Target, the bacterial large ribosomal subunit protein uL23: MRGTLVLLRPVITERSMTETGSGRYTFEVIKDATKQEIAAAVAEAFKVDVVDVNTMTVRGKERRLGRRIGRRPDWKKAIVTIAEGQKIERYFVEGV

Starting design, a 93-residue minibinder: SEEEIEALERELRRLLREFRNVVEERQRTGDPDLEREAERLARRLHNVFRALMGDEDEAAHVSMFGFYLQRAIEDPNFVDYLRQLIDYRFPPQ

A model of the two together, with the target as the first chain:
Amino acid sequence: MRGTLVLLRPVITERSMTETGSGRYTFEVIKDATKQEIAAAVAEAFKVDVVDVNTMTVRGKERRLGRRIGRRPDWKKAIVTIAEGQKIERYFVEGV
Amino acid sequence: SEEEIEALERELRRLLREFRNVVEERQRTGDPDLEREAERLARRLHNVFRALMGDEDEAAHVSMFGFYLQRAIEDPNFVDYLRQLIDYRFPPQ
Repeated sequence: MRGTLVLLRPVITERSMTETGSGRYTFEVIKDATKQEIAAAVAEAFKVDVVDVNTMTVRGKERRLGRRIGRRPDWKKAIVTIAEGQKIERYFVEGV
Repeated sequence: SEEEIEALERELRRLLREFRNVVEERQRTGDPDLEREAERLARRLHNVFRALMGDEDEAAHVSMFGFYLQRAIEDPNFVDYLRQLIDYRFPPQ
């Protein structure tokens, strides 16, 4: 039934899209999510079996704000490995 | 403008309440007319969320919201994830 929101967005890069061929899918997750909560959220959302979860903190990018340099907040990234023979079909749906 | 943003946030939450009612009723009755209504509401929700997110930098967030919308048509429990995504990005006052 219900749970706390965990998955915020897929992380789409050339590398992350390549990793899907090895059954690895990358997401931004809420900062206080545990690996166990991330695995459960992916399994529920995408109906897959999760075999491993790796998490890391990503430093927010610097950007120019007028004459000053600002920095976006740090965020948590998770790389989720799913069982052989499974895939997440709609990992990214291109928007316009 | 701040007024336009606040109005869109209110519209988003109103649409979400309507969407929850429709998907729950559709689950209970199996009425295909309610499924079509849920799809119409999902498209409106998606468009309002996209407008609030401001475009290119947020495409992946909009995509995730869209994914949860489709899941919610089949499983109304996913409406809670939609609400939490909205609250995460646009905290209530």

The site combines the target's N-terminal stretch, Gly3 to Pro10, with a helix end at Glu44 to Phe46. Binder helices 3 and 4 lie across both. All structures, and all judgments of whether a mutation strengthens, weakens or maintains binding, are computed rather than measured. Each candidate derives from the reference, the best design so far, and its mutations are retained only where stated.

## Candidate 1

The mutations are H46Y/A59R/H61Y, and the predicted hold on the target is tighter. In helix 2, where His46 has no stable partner, Tyr46 rests against target Gly95 and Val96 and hydrogen-bonds to the Gly95 backbone. In helix 3, Tyr61 keeps the histidine's contact with target Arg9, adds Leu8 and hydrogen-bonds to Glu28. Position 59 remains unengaged. The tyrosines plausibly supply the gain, although neither is tested alone. This candidate becomes the reference.

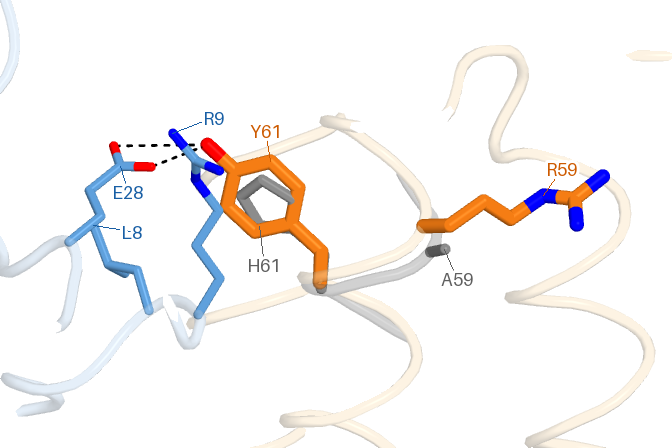
H61Y and A59R (old side chains gray, new orange) with target Leu8, Arg9 and Glu28 (blue). Dashes in these pictures mark polar contacts in a single prediction; the description keeps to bonds found in a majority of the models.

## Candidate 2

With R20Q/E58Q/R71Y in place, the binder is predicted to fall far short of the reference. No reliable pose emerges. Binder Arg20 and Glu58 have no lasting target contacts, whereas Arg71 in helix 3 hydrogen-bonds to the backbone of target Glu44 and Ala45. Arginine suits the exposed carbonyls of a helix end, making its loss the likeliest cause.

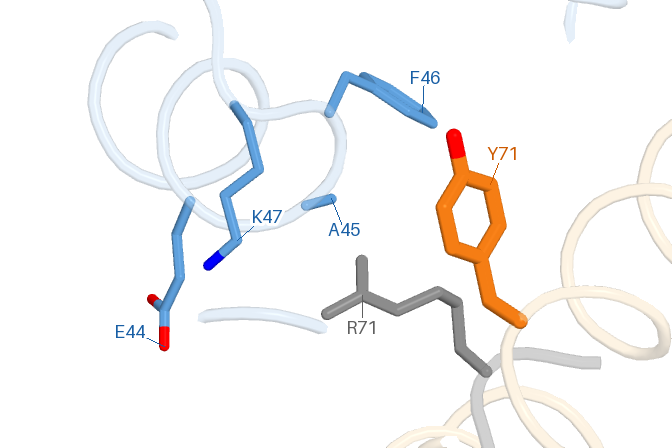
R71Y with target Glu44, Ala45, Phe46 and Lys47.

## Candidate 3

Y46W/E58D/R71N is computed to be strongly affinity-reducing. The binder cannot be placed with confidence. Its Arg71 is again removed, and tryptophan lacks the Tyr46 hydroxyl that probably bonds to target Gly95; either loss could contribute.

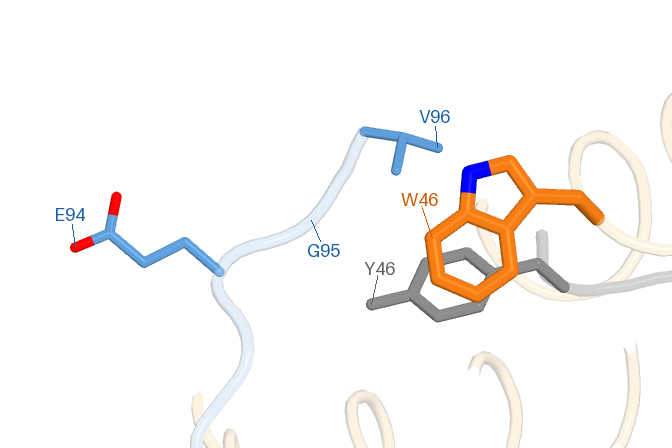
Y46W with target Glu94, Gly95 and Val96.

## Candidate 4

The mutation is L69F, and the modelled hold is looser. Leu69 in helix 3 touches target Val96, but Phe69 finds no consistent partner. The rigid ring may fit poorly beside the target's C-terminal tail.

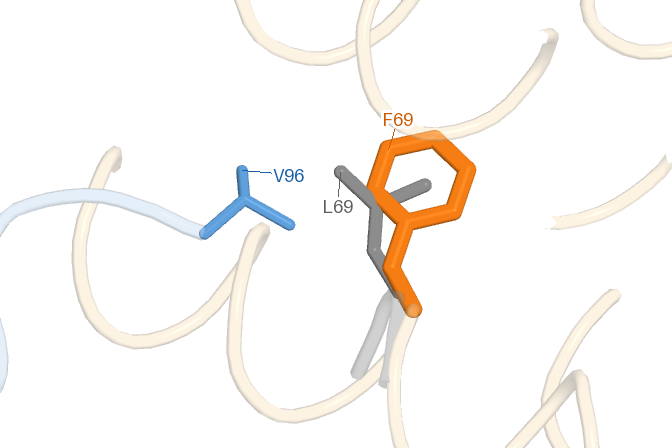
L69F with target Val96.

## Candidate 5

Carrying A42D, the binder is expected to underperform the reference by a wide margin. Ala42 in helix 2 only grazes target Val96, and Asp42 makes no stable contact. The binder shifts, losing its hydrogen bond to target Gly95 and packing against Phe92 and Val96. A carboxylate is probably unwelcome near this largely nonpolar tail.

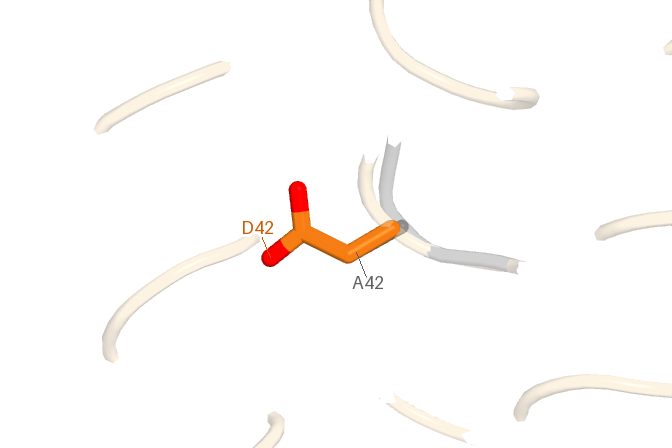
A42D, with the old binder superposed on the new pose and no target residue near enough to draw.

## Candidate 6

M64V sharply reduces predicted affinity. Met64 in helix 3 lies along target Leu7, Leu8, Arg9 and Pro10, while the variant has no dependable pose. Short, branched valine presumably cannot span this surface.

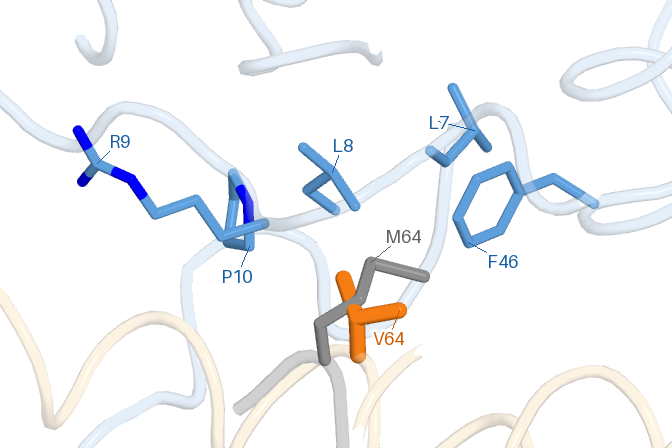
M64V with target Leu7 to Pro10 and Phe46.

## Candidate 7

The mutations are A60F/Q84H/Y88K, and the computed hold is much looser. In the reference, binder Ala60 sits against target Arg9 and Pro10. In helix 4, Gln84 hydrogen-bonds to the target backbone at Gly3 and Leu5, and Tyr88 engages target Leu8, Glu28 and Ile30. The variant's placement is uncertain, so crowding cannot be distinguished from lost hydrogen bonds.

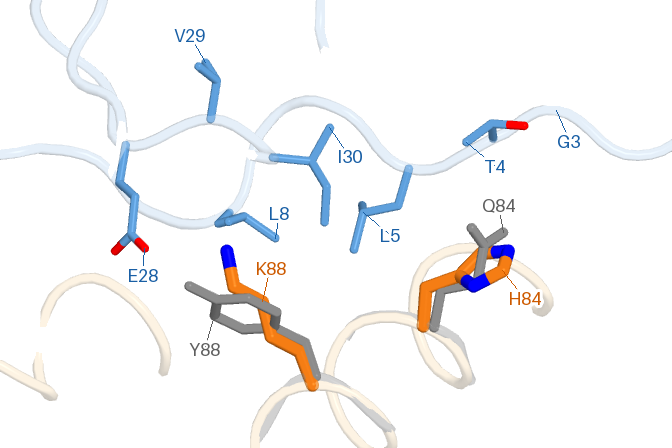
Y88K and Q84H, superposed on the earlier pose, with target Gly3 to Leu5, Leu8 and Glu28 to Ile30.

## Candidate 8

With S63V/F67N/Q84S, predicted binding falls far below the reference. In helix 3, Ser63 touches target Phe92 and hydrogen-bonds to the Val93 backbone; valine, lacking a hydroxyl, meets Pro10 instead. Binder Asn67 keeps target Phe46 but loses the phenyl ring's contacts with Ala45 and Arg90. The shorter binder Ser84 forfeits the glutamine's backbone bonds. Each loss may matter.

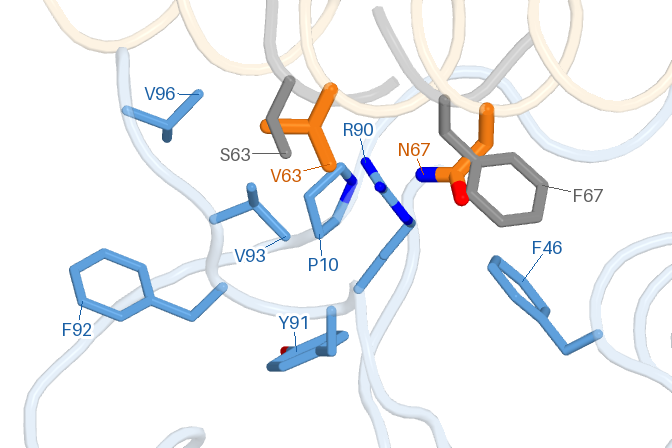
S63V and F67N with target Pro10, Phe46, Arg90 to Val93 and Val96.

## Candidate 9

A60P/F78L/Y88H is modelled as affinity-reducing. Binder Pro60 adds target Ile12, position 78 in helix 4 trades target Glu44 for Met1, and binder His88 loses target Ile30. Binder Arg71 also releases the target's Ala45 backbone. Weaker anchoring at the helix end may outweigh new contacts at the target's N-terminus.

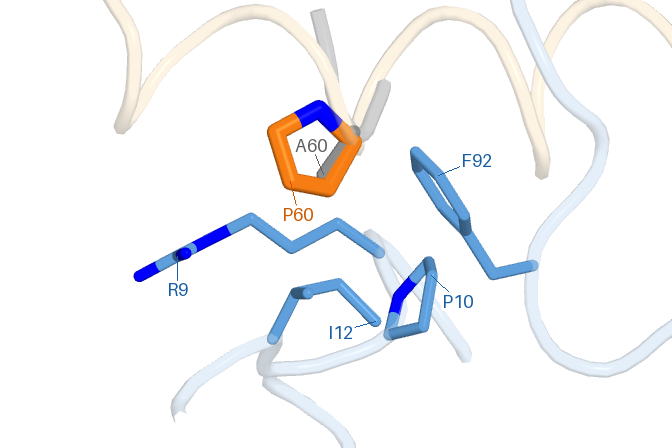
A60P with target Arg9, Pro10, Ile12 and Phe92.

## Candidate 10

The mutation is Y68V, and the predicted hold is about the same. Tyr68 in helix 3 contacts target Leu5 and hydrogen-bonds to the Leu7 backbone; valine does neither. Binder Tyr81 switches its hydrogen bond from target Glu44 to Leu7, which may compensate. The reference keeps Tyr68.

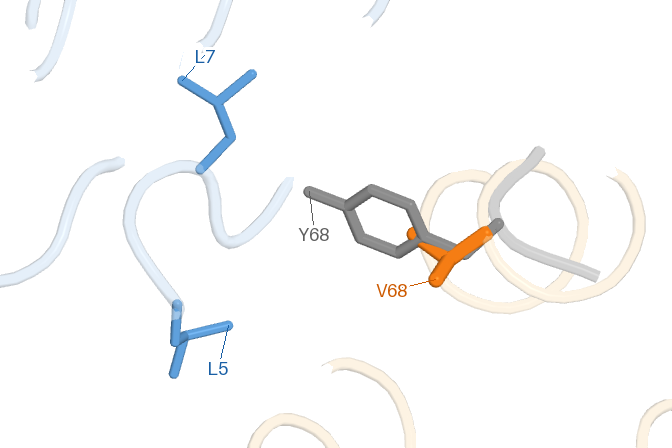
Y68V with target Leu5 and Leu7.

## Candidate 11

With D55E/M64W/Y81L in place, the binder is predicted to trail the reference badly. No trustworthy pose results. Tryptophan may be too bulky at position 64, and leucine cannot reproduce the hydrogen bond from Tyr81 in helix 4 to target Glu44. The salt bridge between binder loop residue Asp55 and target Arg72 may also suffer.

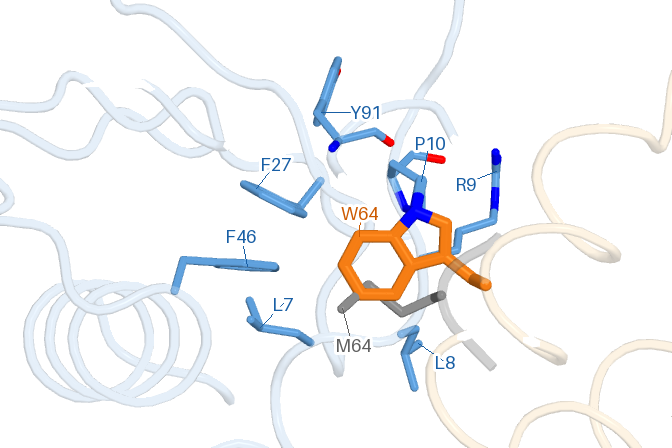
M64W with target Leu7 to Pro10, Phe27, Phe46 and Tyr91.

## Candidate 12

M64E greatly lowers computed affinity. The complex is not confidently modelled. Replacing methionine would put a charge against target Leu7, Leu8 and Pro10, at a desolvation cost that neighbouring Arg9 apparently cannot repay.

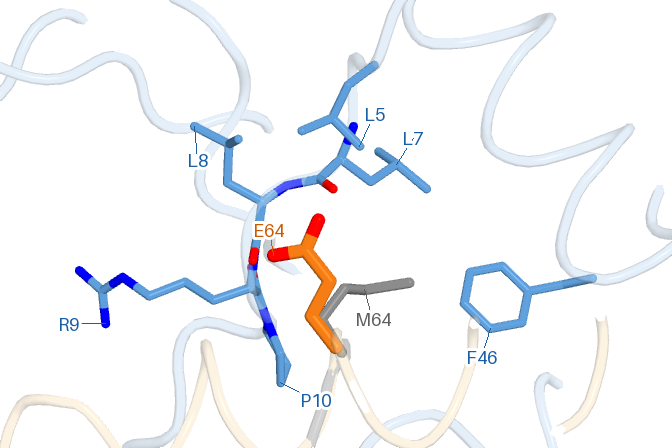
M64E, superposed on the earlier pose, with target Leu5, Leu7 to Pro10 and Phe46.

## Candidate 13

The mutation is D57G, and the expected hold is far looser. Binder Asp57 merely brushes target Arg9, so losing that contact hardly explains the result. Glycine may loosen the loop before helix 3, consistent with interactions lost elsewhere at target Thr4, Glu44 and Val96.

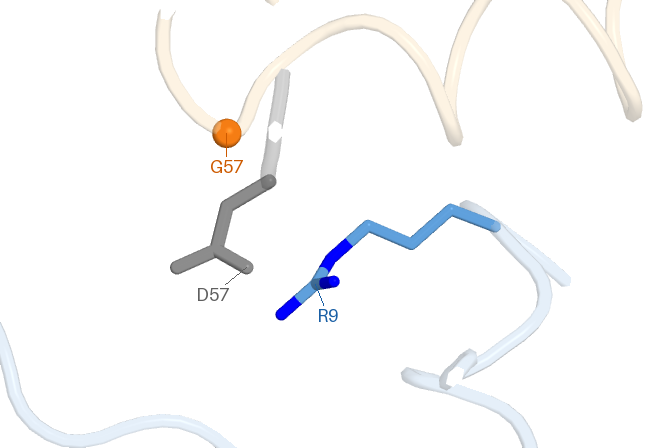
D57G with target Arg9.

## Candidate 14

Bearing S63F, the binder underperforms the reference in prediction. The ring reaches target Pro10, Phe46 and Arg90 to Phe92, but the serine's bond to Val93 disappears. The pose moves, breaking interactions with target Gly95 and Val96. Added bulk seems to disturb the fit along the tail.

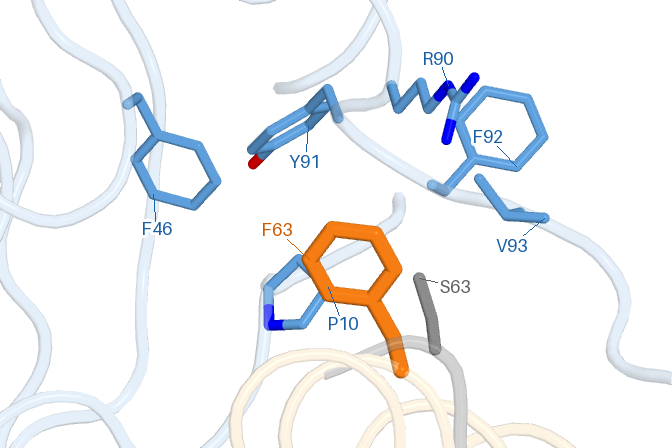
S63F with target Pro10, Phe46 and Arg90 to Val93.

## Candidate 15

M64R is predicted to be severely affinity-reducing. No convincing pose is found. Arginine is long and flexible like methionine, but its charge probably suits neither the nonpolar patch nor target Arg9.

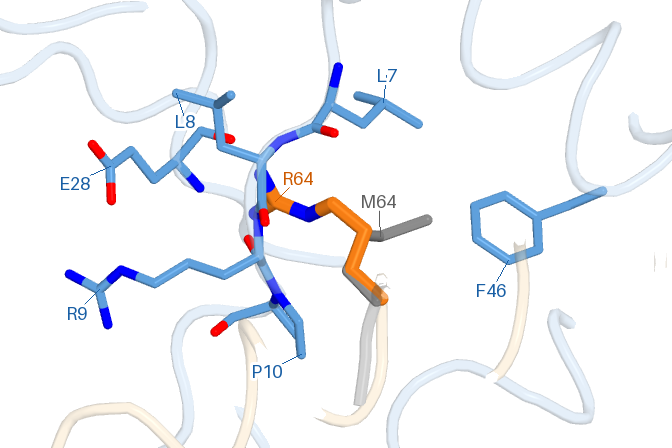
M64R, superposed on the earlier pose, with target Leu7 to Pro10, Glu28 and Phe46.

## Candidate 16

The mutation is S63G, and the modelled hold is much looser. Glycine gives up the packing on target Phe92 and the hydrogen bond to Val93, which it scarcely reaches. Small size alone appears insufficient, pointing to the serine hydroxyl, although glycine may also destabilize the helix.

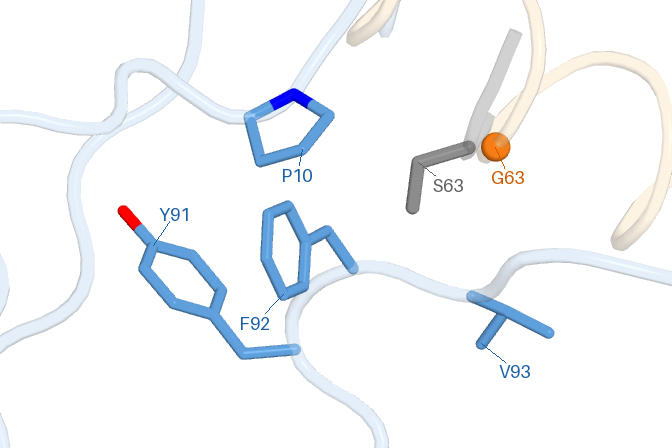
S63G with target Pro10 and Tyr91 to Val93.

## Candidate 17

With Y88R in place, the binder is predicted to outperform the reference. Arg88 keeps the contact with target Leu8 but drops the tyrosine's interactions with Ile30 and Glu28. Elsewhere, binder Ala42 and Gln70 settle against target Val96 and Arg90, respectively. Longer-range attraction to target Glu28 might help, but the local contacts do not explain the gain. This candidate becomes the reference.

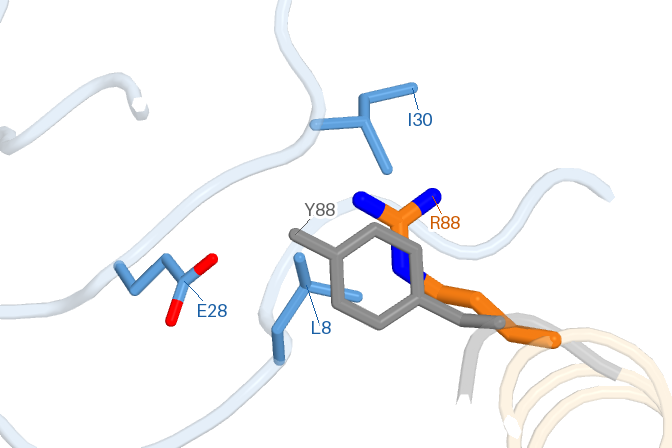
Y88R with target Leu8, Glu28 and Ile30.

## Candidate 18

S63M causes a large drop in predicted affinity. Methionine touches target Pro10, Phe92 and Val93 without the serine's hydrogen bond, while binder Ala42, Ala60 and Phe67 each lose packing. A missing hydroxyl again fits the result, perhaps compounded by crowding.

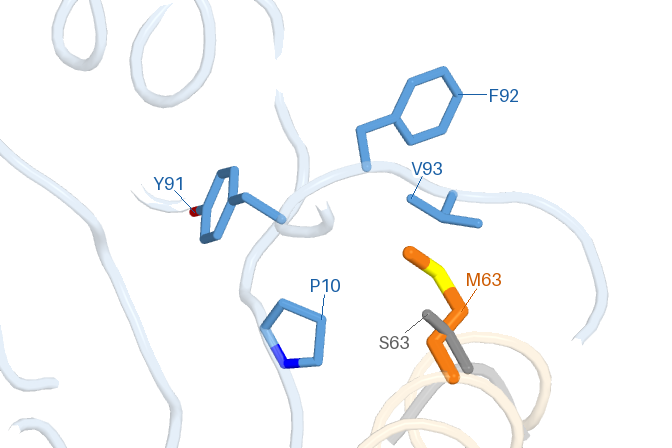
S63M with target Pro10 and Tyr91 to Val93.

## Final design and target preferences

The best design is candidate 17, which carries H46Y/A59R/H61Y/Y88R. Its interface is confidently modelled, and it is predicted to bind far better than the start.

Final sequence: SEEEIEALERELRRLLREFRNVVEERQRTGDPDLEREAERLARRLYNVFRALMGDEDERAYVSMFGFYLQRAIEDPNFVDYLRQLIDRRFPPQ

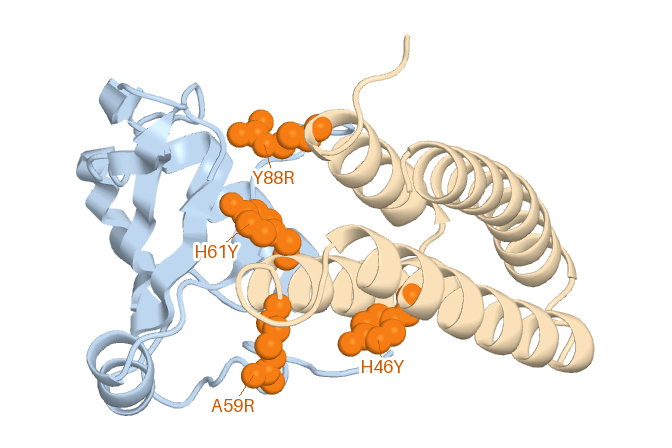
The final complex, with the target pale blue, the binder pale orange and side chains differing from the start as orange spheres.

The predictions favor a helix 3 with flexible, uncharged Met64 against target Leu8 to Pro10, and small, hydroxyl-bearing Ser63 bonded to the target's Val93 backbone. Single mutations also support binder Ala42 and Leu69 beside target Val96, Asp57 in the binder loop, and binder Arg88 over target Leu8.

Combined mutations give less direct support for binder tyrosines at 46 and 61, reaching the target's tail and Glu28, and for binder Phe67 and Arg71 at the target's helix end. The same holds for compact Ala60 and hydrogen-bonding Tyr81 and Gln84 on the binder, which face the target's N-terminal stretch. Binder Arg59 pairs with target Glu44's fellow acidic residue Glu94 in the final model, though its contribution is untested, and position 68 tolerates valine.

The predictions disfavor charge or a short branched side chain at binder position 64, loss of the hydroxyl at 63, aspartate at 42, phenylalanine at 69 and glycine at 57.